A surface built largely of β-strands poses an awkward chemical problem: a binder must satisfy exposed backbone groups while accommodating the side chains between them. On this target, a DUF1255 family protein from Bacteroidota, those side chains were a mix of basic, acidic and nonpolar.

The target sequence was: MFKLRRYHGDRVQSLTYEQNGEAASVGIMSPGEYEFGAMEKETTTVCSGEIAVKVGNETEWKTYKKGETFVVPSHTNFKMKVTGMSTYFCKYGE

The starting antibody Fv was: VH: QVQLVQSGAEVKKPGASVKVSCKASGYTPTYYIDNWVRQAPGQGLEWMGEIYVLEELTYYDEKFQGRVTMTRDTSISTAYMELSRLRSDDTAVYYCARGELSSGYSFQYWGQGTTVTVSS VL: DIQMTQSPSFLSASVGDRVTITCRASQSIRSRLAWYQQKPEKAPKRLIYKASTLASGVPSRFSGSGSGTEFTLTISSLQPEDFATYYCQQVTYLDTTFGQGTKLEIK

A model of the two together, with the target as the first chain:
């Protein structure tokens, strides 16, 4: 079983699944700036394109490229900004 | 503290629609999820769906797909749930509830409930 | 679809008793579980979240435990005001589901 999530007027979409009690998503982002909240720790790897990220109260964007990973702590809001189509893989927890 | 105040009781005929409002007041969190839960007389709690404020995401339980629409008007801090093609078994108390990020989105705040009666 | 099965459906106990209510998930939800108390004609009130964290203003006689698929709510010394129906709720990335409820009656 997986669940399609459509965010921000379909500018961001993901497929979320659970396996062995662990949740993960594969997502795609259109150009734009987006806000999200993390219930659990999120570990995100950029699969294609580039994603700029601000975690919590950070004031500086930090850009991640294909193969790079960023972490959002549990119970933390974050922003993502992309200038071209970008894709990611996100694991939840731990 | 957030307080959720819902619109008043409604009496509807089968086939009609109902739109329940849920106005938030007090402290306004930066991130939250609004939920709708109903409870038929003598029955348990039934989750209907959610709307994510930051992500602009709505998600409905399969049972209500095609009949429910959840919206919000951020300018007046109000969420709405509309249920169409009402049937007698839609008679219930409808609650709005709010989950916040810090609580793992468990429902910290609940509205007082809105009784919707569907009778022929 | 994560199903939550709650037991018992009805429980009768005396003031001062230790009461345990169980909730079982159809698949692992780790600790993504909340407990609610509902009195007649009132909205539910959150007691426990994240399986074991006591909500603000909730008496310490309430406690939650468990992880994975099996969870318990415990009332260590039952009080007259604890007469109510209790619900568990899972909150995961797939959906949100309530248990069927446990009606607690005071003898």
């Amino acid at each position: 079983m997986f669940k399609l999530r459509r965010y921000h007027g379909d500018r961001v979409q993901s497929l979320t699944y659970e396996q062995n009690g662990e949740a993960a998503s594969v997502g795609i982002m259109s150009p734009g700036e987006y806000e999200f909240g993390a219930m659990e720790k999120e570990t995100t790897t950029v699969c294609s394109g580039e994603i700029a990220v601000k975690v919590g109260n950070e004031t500086e964007w930090k850009t991640y490229k294909k193969g790079e990973t960023f972490v959002v702590p549990s119970h933390t809001n974050f922003k993502m900004k992309v200038t071209g189509m970008s894709t990611y893989f996100c694991k939840y927890g731990e | 503290q957030v307080q959720l105040v819902q619109s008043g009781a409604e009496v509807k005929k089968p086939g009609a629609s109902v739109k329940v409002s849920c106005k938030a007041s007090g402290y306004t969190p930066t991130y939250y999820i609004d939920n709708w839960v109903r409870q038929a007389p003598g029955q348990g709690l039934e989750w209907m769906g959610e709307i994510y404020v930051l992500e602009e995401l709505t998600y409905y339980d399969e049972k209500f797909q095609g009949r429910v629409t959840m919206t919000r008007d951020t300018s007046i801090s109000t969420a709405y749930m509309e249920l169409s093609r009402l049937r007698s078994d839609d008679t219930a108390v409808y609650y709005c509830a709010r989950g916040e990020l810090s609580s793992g989105y468990s429902f910290q705040y609940w509205g007082q409930g809105t009784t919707v009666t569907v009778s022929s | 679809d994560i199903q939550m099965t709650q037991s018992p459906s009805f429980l009768s106990a005396s003031v001062g008793d230790r009461v345990t209510i169980t909730c079982r998930a159809s698949q692992s939800i780790r600790s993504r579980l909340a407990w609610y108390q509902q009195k007649p004609e009132k909205a539910p009130k959150r007691l426990i979240y994240k399986a074991s964290t006591l909500a603000s203003g909730v008496p310490s006689r309430f406690s939650g435990s468990g992880s994975g698929t099996e969870f318990t709510l415990t009332i260590s010394s039952l009080q007259p005001e604890d007469f109510a129906t209790y619900y568990c709720q899972q909150v995961t990335y797939l959906d949100t589901t309530f248990g069927q409820g446990t009606k607690l009656e005071i003898k």

Residues are numbered sequentially along each chain, not by an antibody scheme. Every structure and every effect on binding came from a prediction model's assessment of the interface, not from measurement. Each substitution was made on the incumbent, the best design at that point.

The first trial was light-chain Thr92His, at a threonine that only grazed target Glu18. The ranking hardly moved, and threonine stayed. Histidine packed against Glu18 and hydrogen-bonded to it, but the light chain lost a salt bridge to target Glu22 and a hydrogen bond to target His75, perhaps cancelling the gain.

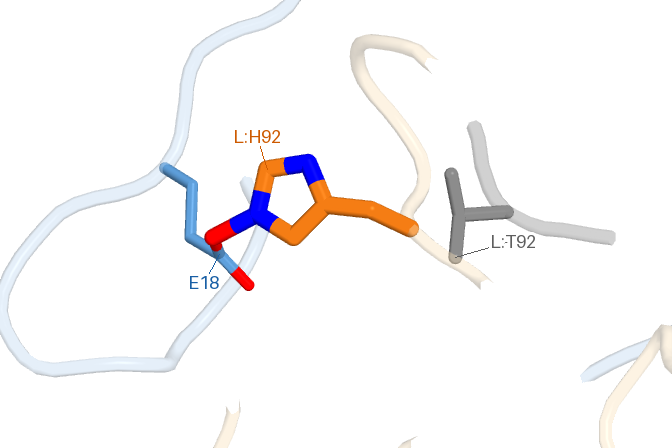
Light-chain Thr92His is shown beside target Glu18, with the old side chain gray, the new one orange and the target blue. These views use one predicted model apiece and draw its polar contacts as dashes; the description keeps to bonds found in a majority of the models.

Heavy-chain Leu54Tyr replaced a leucine lying against target Glu35. The variant underperformed in silico and was dropped. The tyrosine could not be placed reliably, so the contacts offered no explanation.

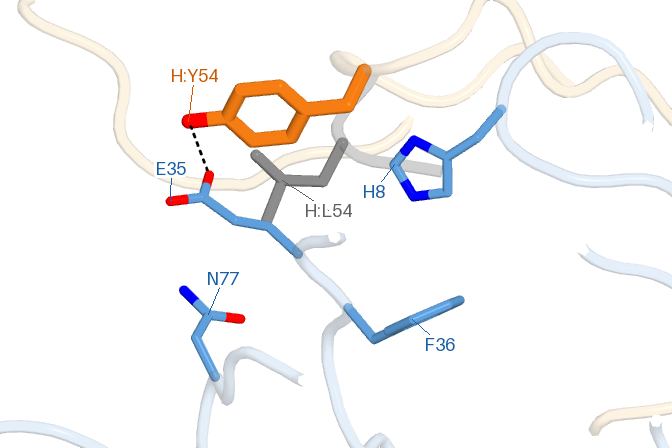
Heavy-chain Leu54Tyr is shown with target His8, Glu35, Phe36 and Asn77.

Light-chain Ser28Ala removed the hydroxyl from a serine in marginal contact with target Gly21. Computed binding was essentially unchanged, and the incumbent stood. Alanine merely brushed target Glu18, Asn20 and Gly21, suggesting that the hydroxyl had contributed little.

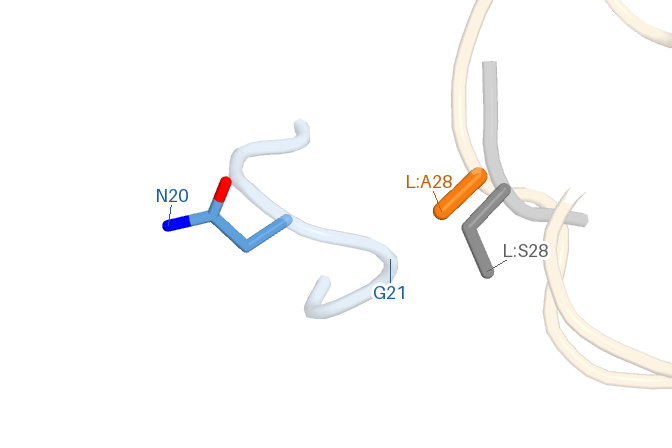
Light-chain Ser28Ala is shown near target Asn20 and Gly21.

Heavy-chain Tyr31Asn exchanged a ring resting on target Gly37 for a short amide. It ranked far higher and became the incumbent. Asn31 hydrogen-bonded to target Asn77, heavy-chain Leu54 now packed against that same residue, and heavy-chain Glu56 gained a backbone-to-backbone hydrogen bond with target His8. The smaller, polar residue probably both suited Asn77 and let the neighbouring loop settle.

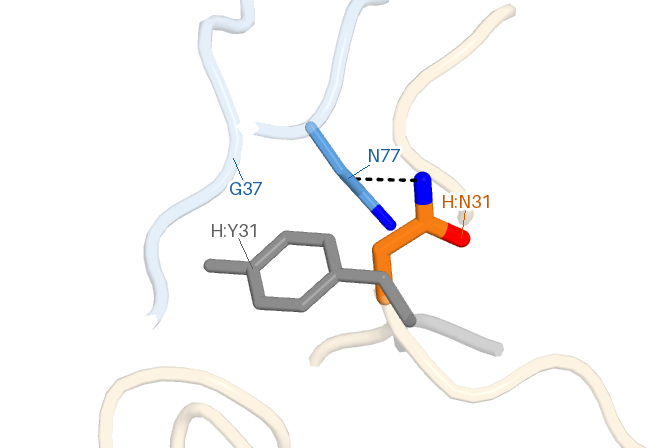
Heavy-chain Tyr31Asn is shown with target Gly37 and Asn77.

Next, heavy-chain Leu57Ser shortened a side chain spanning target Arg5, Arg6 and Tyr7. It was predicted to impair binding, so leucine remained. Serine reached only Tyr7, and the losses elsewhere included a salt bridge from heavy-chain Glu50 to target Lys3. In this setting, leucine's bulk seemed to steady the loop against the strand.

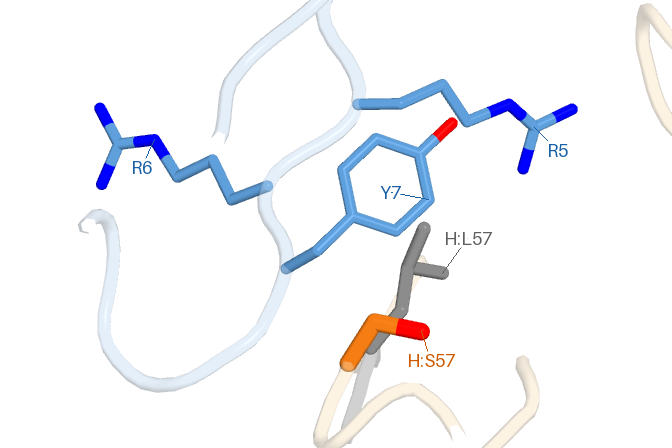
Heavy-chain Leu57Ser is shown against target Arg5, Arg6 and Tyr7.

Light-chain Arg32Pro replaced an arginine that formed salt bridges with target Glu18 and Glu40 and hydrogen-bonded to the backbone of target Gly21. Computed binding fell sharply, and the variant was discarded. Proline lay against target Met39, while light-chain Gln27 and Ser28 lost their hold on target Asn20. New contacts elsewhere apparently could not make up for the missing charge, and proline may also have strained the loop.

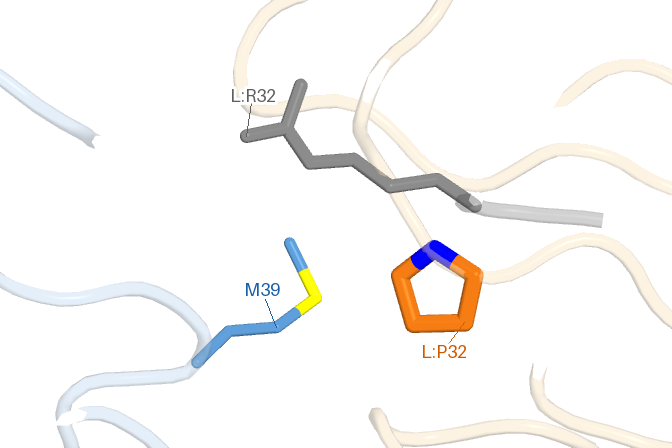
Light-chain Arg32Pro is shown with target Met39, the old binder superimposed on the new pose.

Light-chain Leu94Asp introduced an acid where leucine touched target Tyr17 and Glu18 and bonded through its backbone to target Lys3. This ranked far worse and was not kept. Aspartate formed salt bridges with target Lys3 and Arg5, but the pose shifted, breaking heavy-chain contacts with target Asn77, His8 and Lys3. Plausibly, a carboxylate repelled by Glu18 and drawn toward the basic residues pulled the antibody out of register.

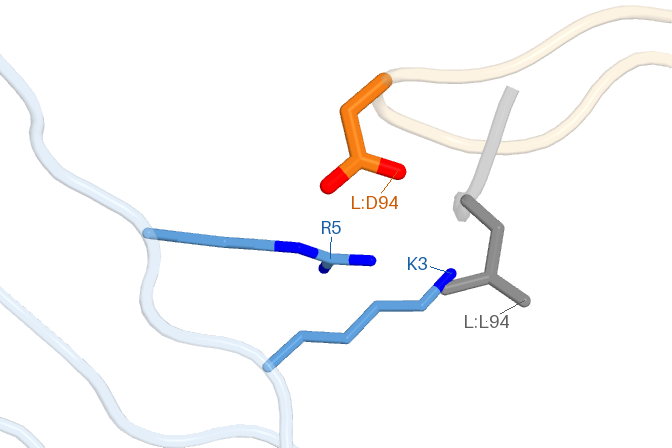
Light-chain Leu94Asp is shown with target Lys3 and Arg5, the old binder superimposed on the new pose.

Light-chain Arg32His returned to the arginine paired with target Glu18 and Glu40. The variant underperformed by a wide margin in silico, and arginine stayed. Histidine touched target Met39 and hydrogen-bonded to Glu40, but formed neither salt bridge, and nearby light-chain contacts with target Asn20 and Gly21 disappeared. Since histidine is shorter and mostly neutral, this result and the proline's both pointed to a need for positive charge with reach.

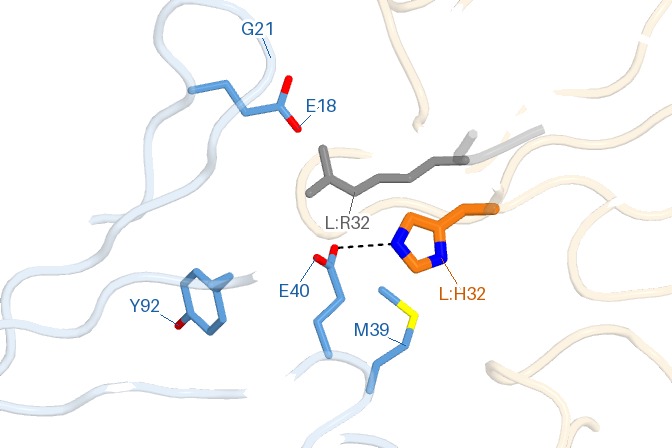
Light-chain Arg32His is shown among target Glu18, Gly21, Met39, Glu40 and Tyr92.

In light-chain Tyr93Asn, the outgoing tyrosine nestled among target Ala23, Met39, Glu40 and Tyr92, hydrogen-bonded to Glu40, and bonded through its backbone to target Arg5 and Glu18. The substitution was predicted to impair binding severely and was rejected. Asparagine retained only the backbone bond to Arg5, and contacts with target Asn20 and Gly37 lapsed elsewhere. A small amide presumably could not fill the space the ring had occupied.

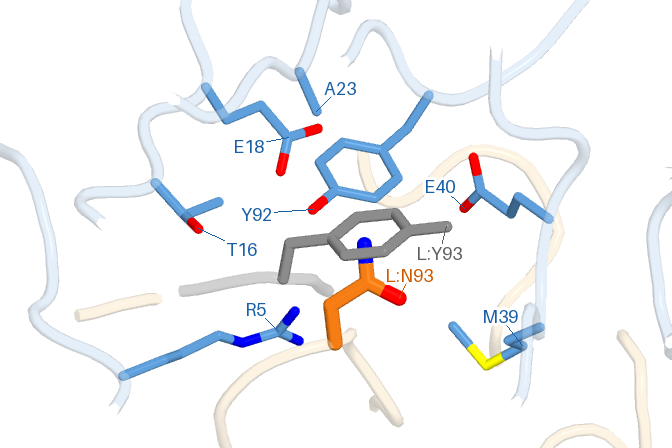
Light-chain Tyr93Asn is shown with target Arg5, Thr16, Glu18, Ala23, Met39, Glu40 and Tyr92.

Heavy-chain Tyr52Arg altered a residue that scarcely reached target Arg5. It outperformed the incumbent in silico and was carried forward. The new arginine sat close to the like-charged Arg5, and heavy-chain Glu50 lost its salt bridge to target Lys3. Light-chain Lys50 and Leu94 gained packing against target His75 and Phe2, respectively, but the local contacts did not explain the improvement.

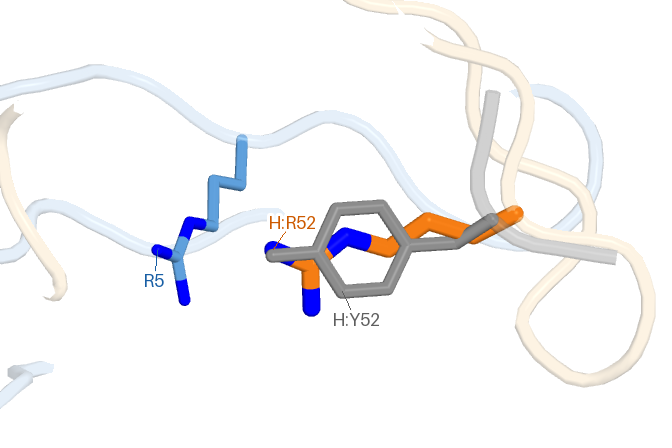
Heavy-chain Tyr52Arg is shown beside target Arg5.

Heavy-chain Leu57Ser was then tried on this new background, where leucine still covered target Arg5, Arg6 and Tyr7. It ranked about level with the incumbent, which was retained. Serine kept the Tyr7 contact and now hydrogen-bonded to Arg5 and the Arg6 backbone. Heavy-chain Glu50 gained a salt bridge to Arg5, although light-chain Tyr93 lost its backbone bond there. With heavy-chain Arg52 present, polar contacts seemed able to compensate for lost packing.

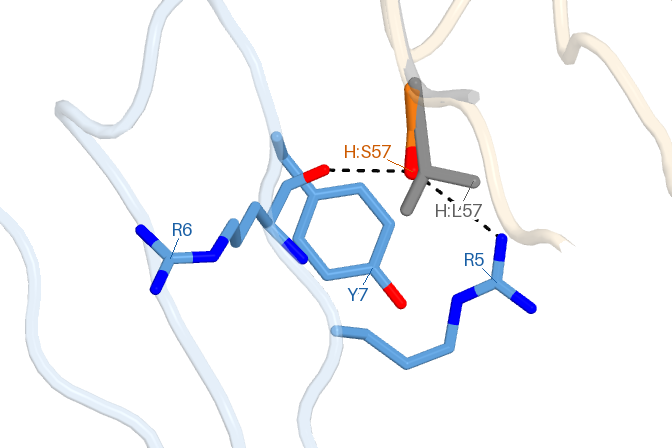
Heavy-chain Leu57Ser is shown alongside target Arg5, Arg6 and Tyr7.

Heavy-chain Tyr105Gly removed a ring that leaned on target Met39. Computed binding went up, making this the incumbent. Glycine only skimmed Met39, but heavy-chain Thr30 gained a hydrogen bond to target Asn77, and the heavy-chain Glu55 backbone gained one to target His8. Heavy-chain Leu101 traded target Thr76 for Ala38, while some packing against target His75 and Asn77 was lost. Removing bulk may have let the surrounding loops seat more comfortably.

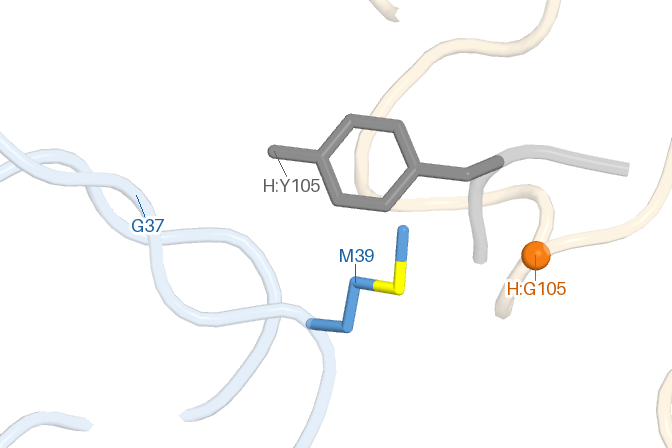
Heavy-chain Tyr105Gly is shown with target Gly37 and Met39.

Light-chain Leu94Asn replaced a leucine that now touched target Met1, Tyr17 and Glu18, its backbone still bonded to target Lys3. Predicted binding held steady, and leucine stayed. Asparagine preserved the backbone bond and packed against Lys3, Tyr17 and Glu18, while light-chain Tyr93 gained a hydrogen bond to target Glu40. Although the backgrounds differed, this suggested that aspartate's trouble had been its charge rather than its size or polarity.

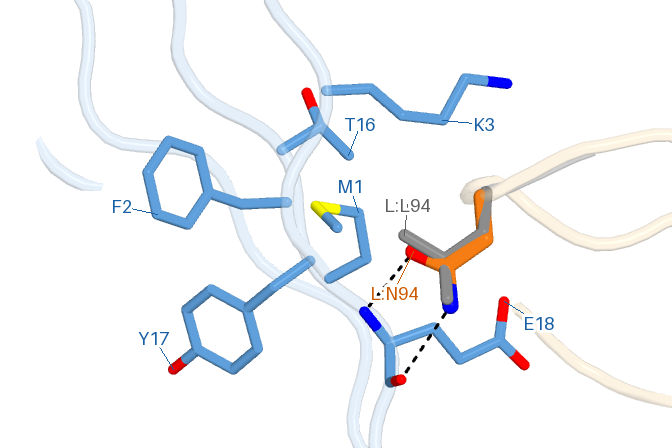
Light-chain Leu94Asn is shown with target Met1, Phe2, Lys3, Thr16, Tyr17 and Glu18.

Light-chain Ser28Ile enlarged a serine that by now lay against target Asn20 and shared a backbone hydrogen bond with target Gly21. The variant ranked much the same and was not adopted. Isoleucine packed against both residues, while light-chain Gln27 lost its bond to Asn20 and the light-chain Leu94 backbone switched from target Lys3 to Arg5. As with alanine, side-chain identity appeared to matter little here.

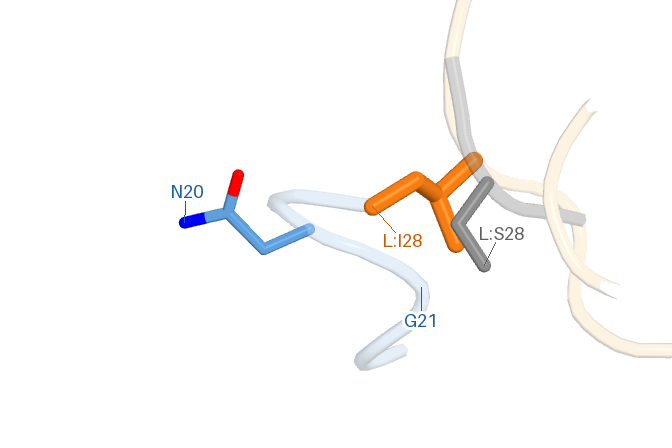
Light-chain Ser28Ile is shown near target Asn20 and Gly21.

Heavy-chain Leu101Val trimmed a side chain in contact with target Gly37, Ala38 and His75. It ranked lower, leaving the incumbent in place. Valine touched target Met39 and His75 instead, heavy-chain Thr30 lost its bond to target Asn77, and heavy-chain Ser102 left His75. The shorter, β-branched residue probably could not reach across the same stretch of strand.

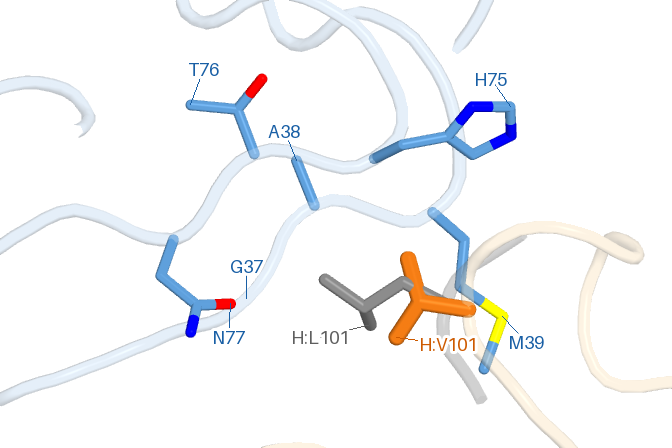
Heavy-chain Leu101Val is shown with target Gly37, Ala38, Met39, His75, Thr76 and Asn77.

The best design overall carried heavy-chain Tyr31Asn, Tyr52Arg and Tyr105Gly, with the light chain unchanged. It ranked far better than the start, and its interface was predicted with confidence.

Its sequence was: VH: QVQLVQSGAEVKKPGASVKVSCKASGYTPTNYIDNWVRQAPGQGLEWMGEIRVLEELTYYDEKFQGRVTMTRDTSISTAYMELSRLRSDDTAVYYCARGELSSGGSFQYWGQGTTVTVSS VL: DIQMTQSPSFLSASVGDRVTITCRASQSIRSRLAWYQQKPEKAPKRLIYKASTLASGVPSRFSGSGSGTEFTLTISSLQPEDFATYYCQQVTYLDTTFGQGTKLEIK

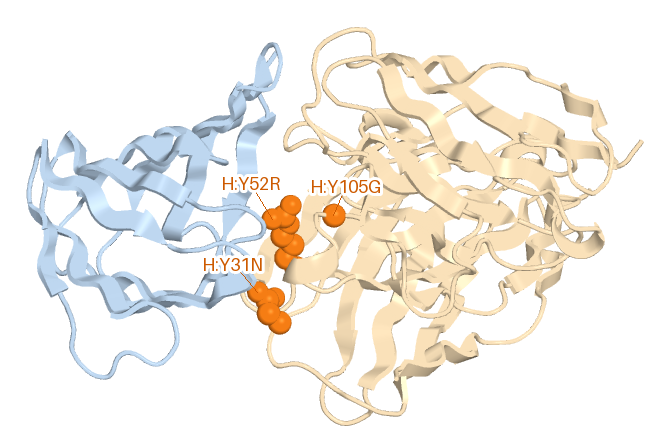
The final complex is shown with the target pale blue, the binder pale orange and the side chains that differ from the start as orange spheres.

On the light chain, the predictions favored a long cation, Arg32, for target Glu18 and Glu40, and an aromatic ring, Tyr93, against target Ala23, Glu40 and Tyr92. Light-chain position 94 accepted either neutral residue tested, while 28 and 92 were tolerant.

On the heavy chain, they favored a small hydrogen-bonding residue at 31 for target Asn77, leucine's reach at 101, and leucine over tyrosine at 54, with the Glu55 and Glu56 backbones pairing with target His8. Glycine at heavy-chain 105 and arginine at 52 were preferred to tyrosine, the latter for no evident reason, and heavy-chain Leu57 could give way to serine only once Arg52 was present. The predictions argued against an acid at light-chain 94, against shortening light-chain 32 or 93 or heavy-chain 101, and against taking a new salt bridge or hydrogen bond as a gain before checking what it displaced.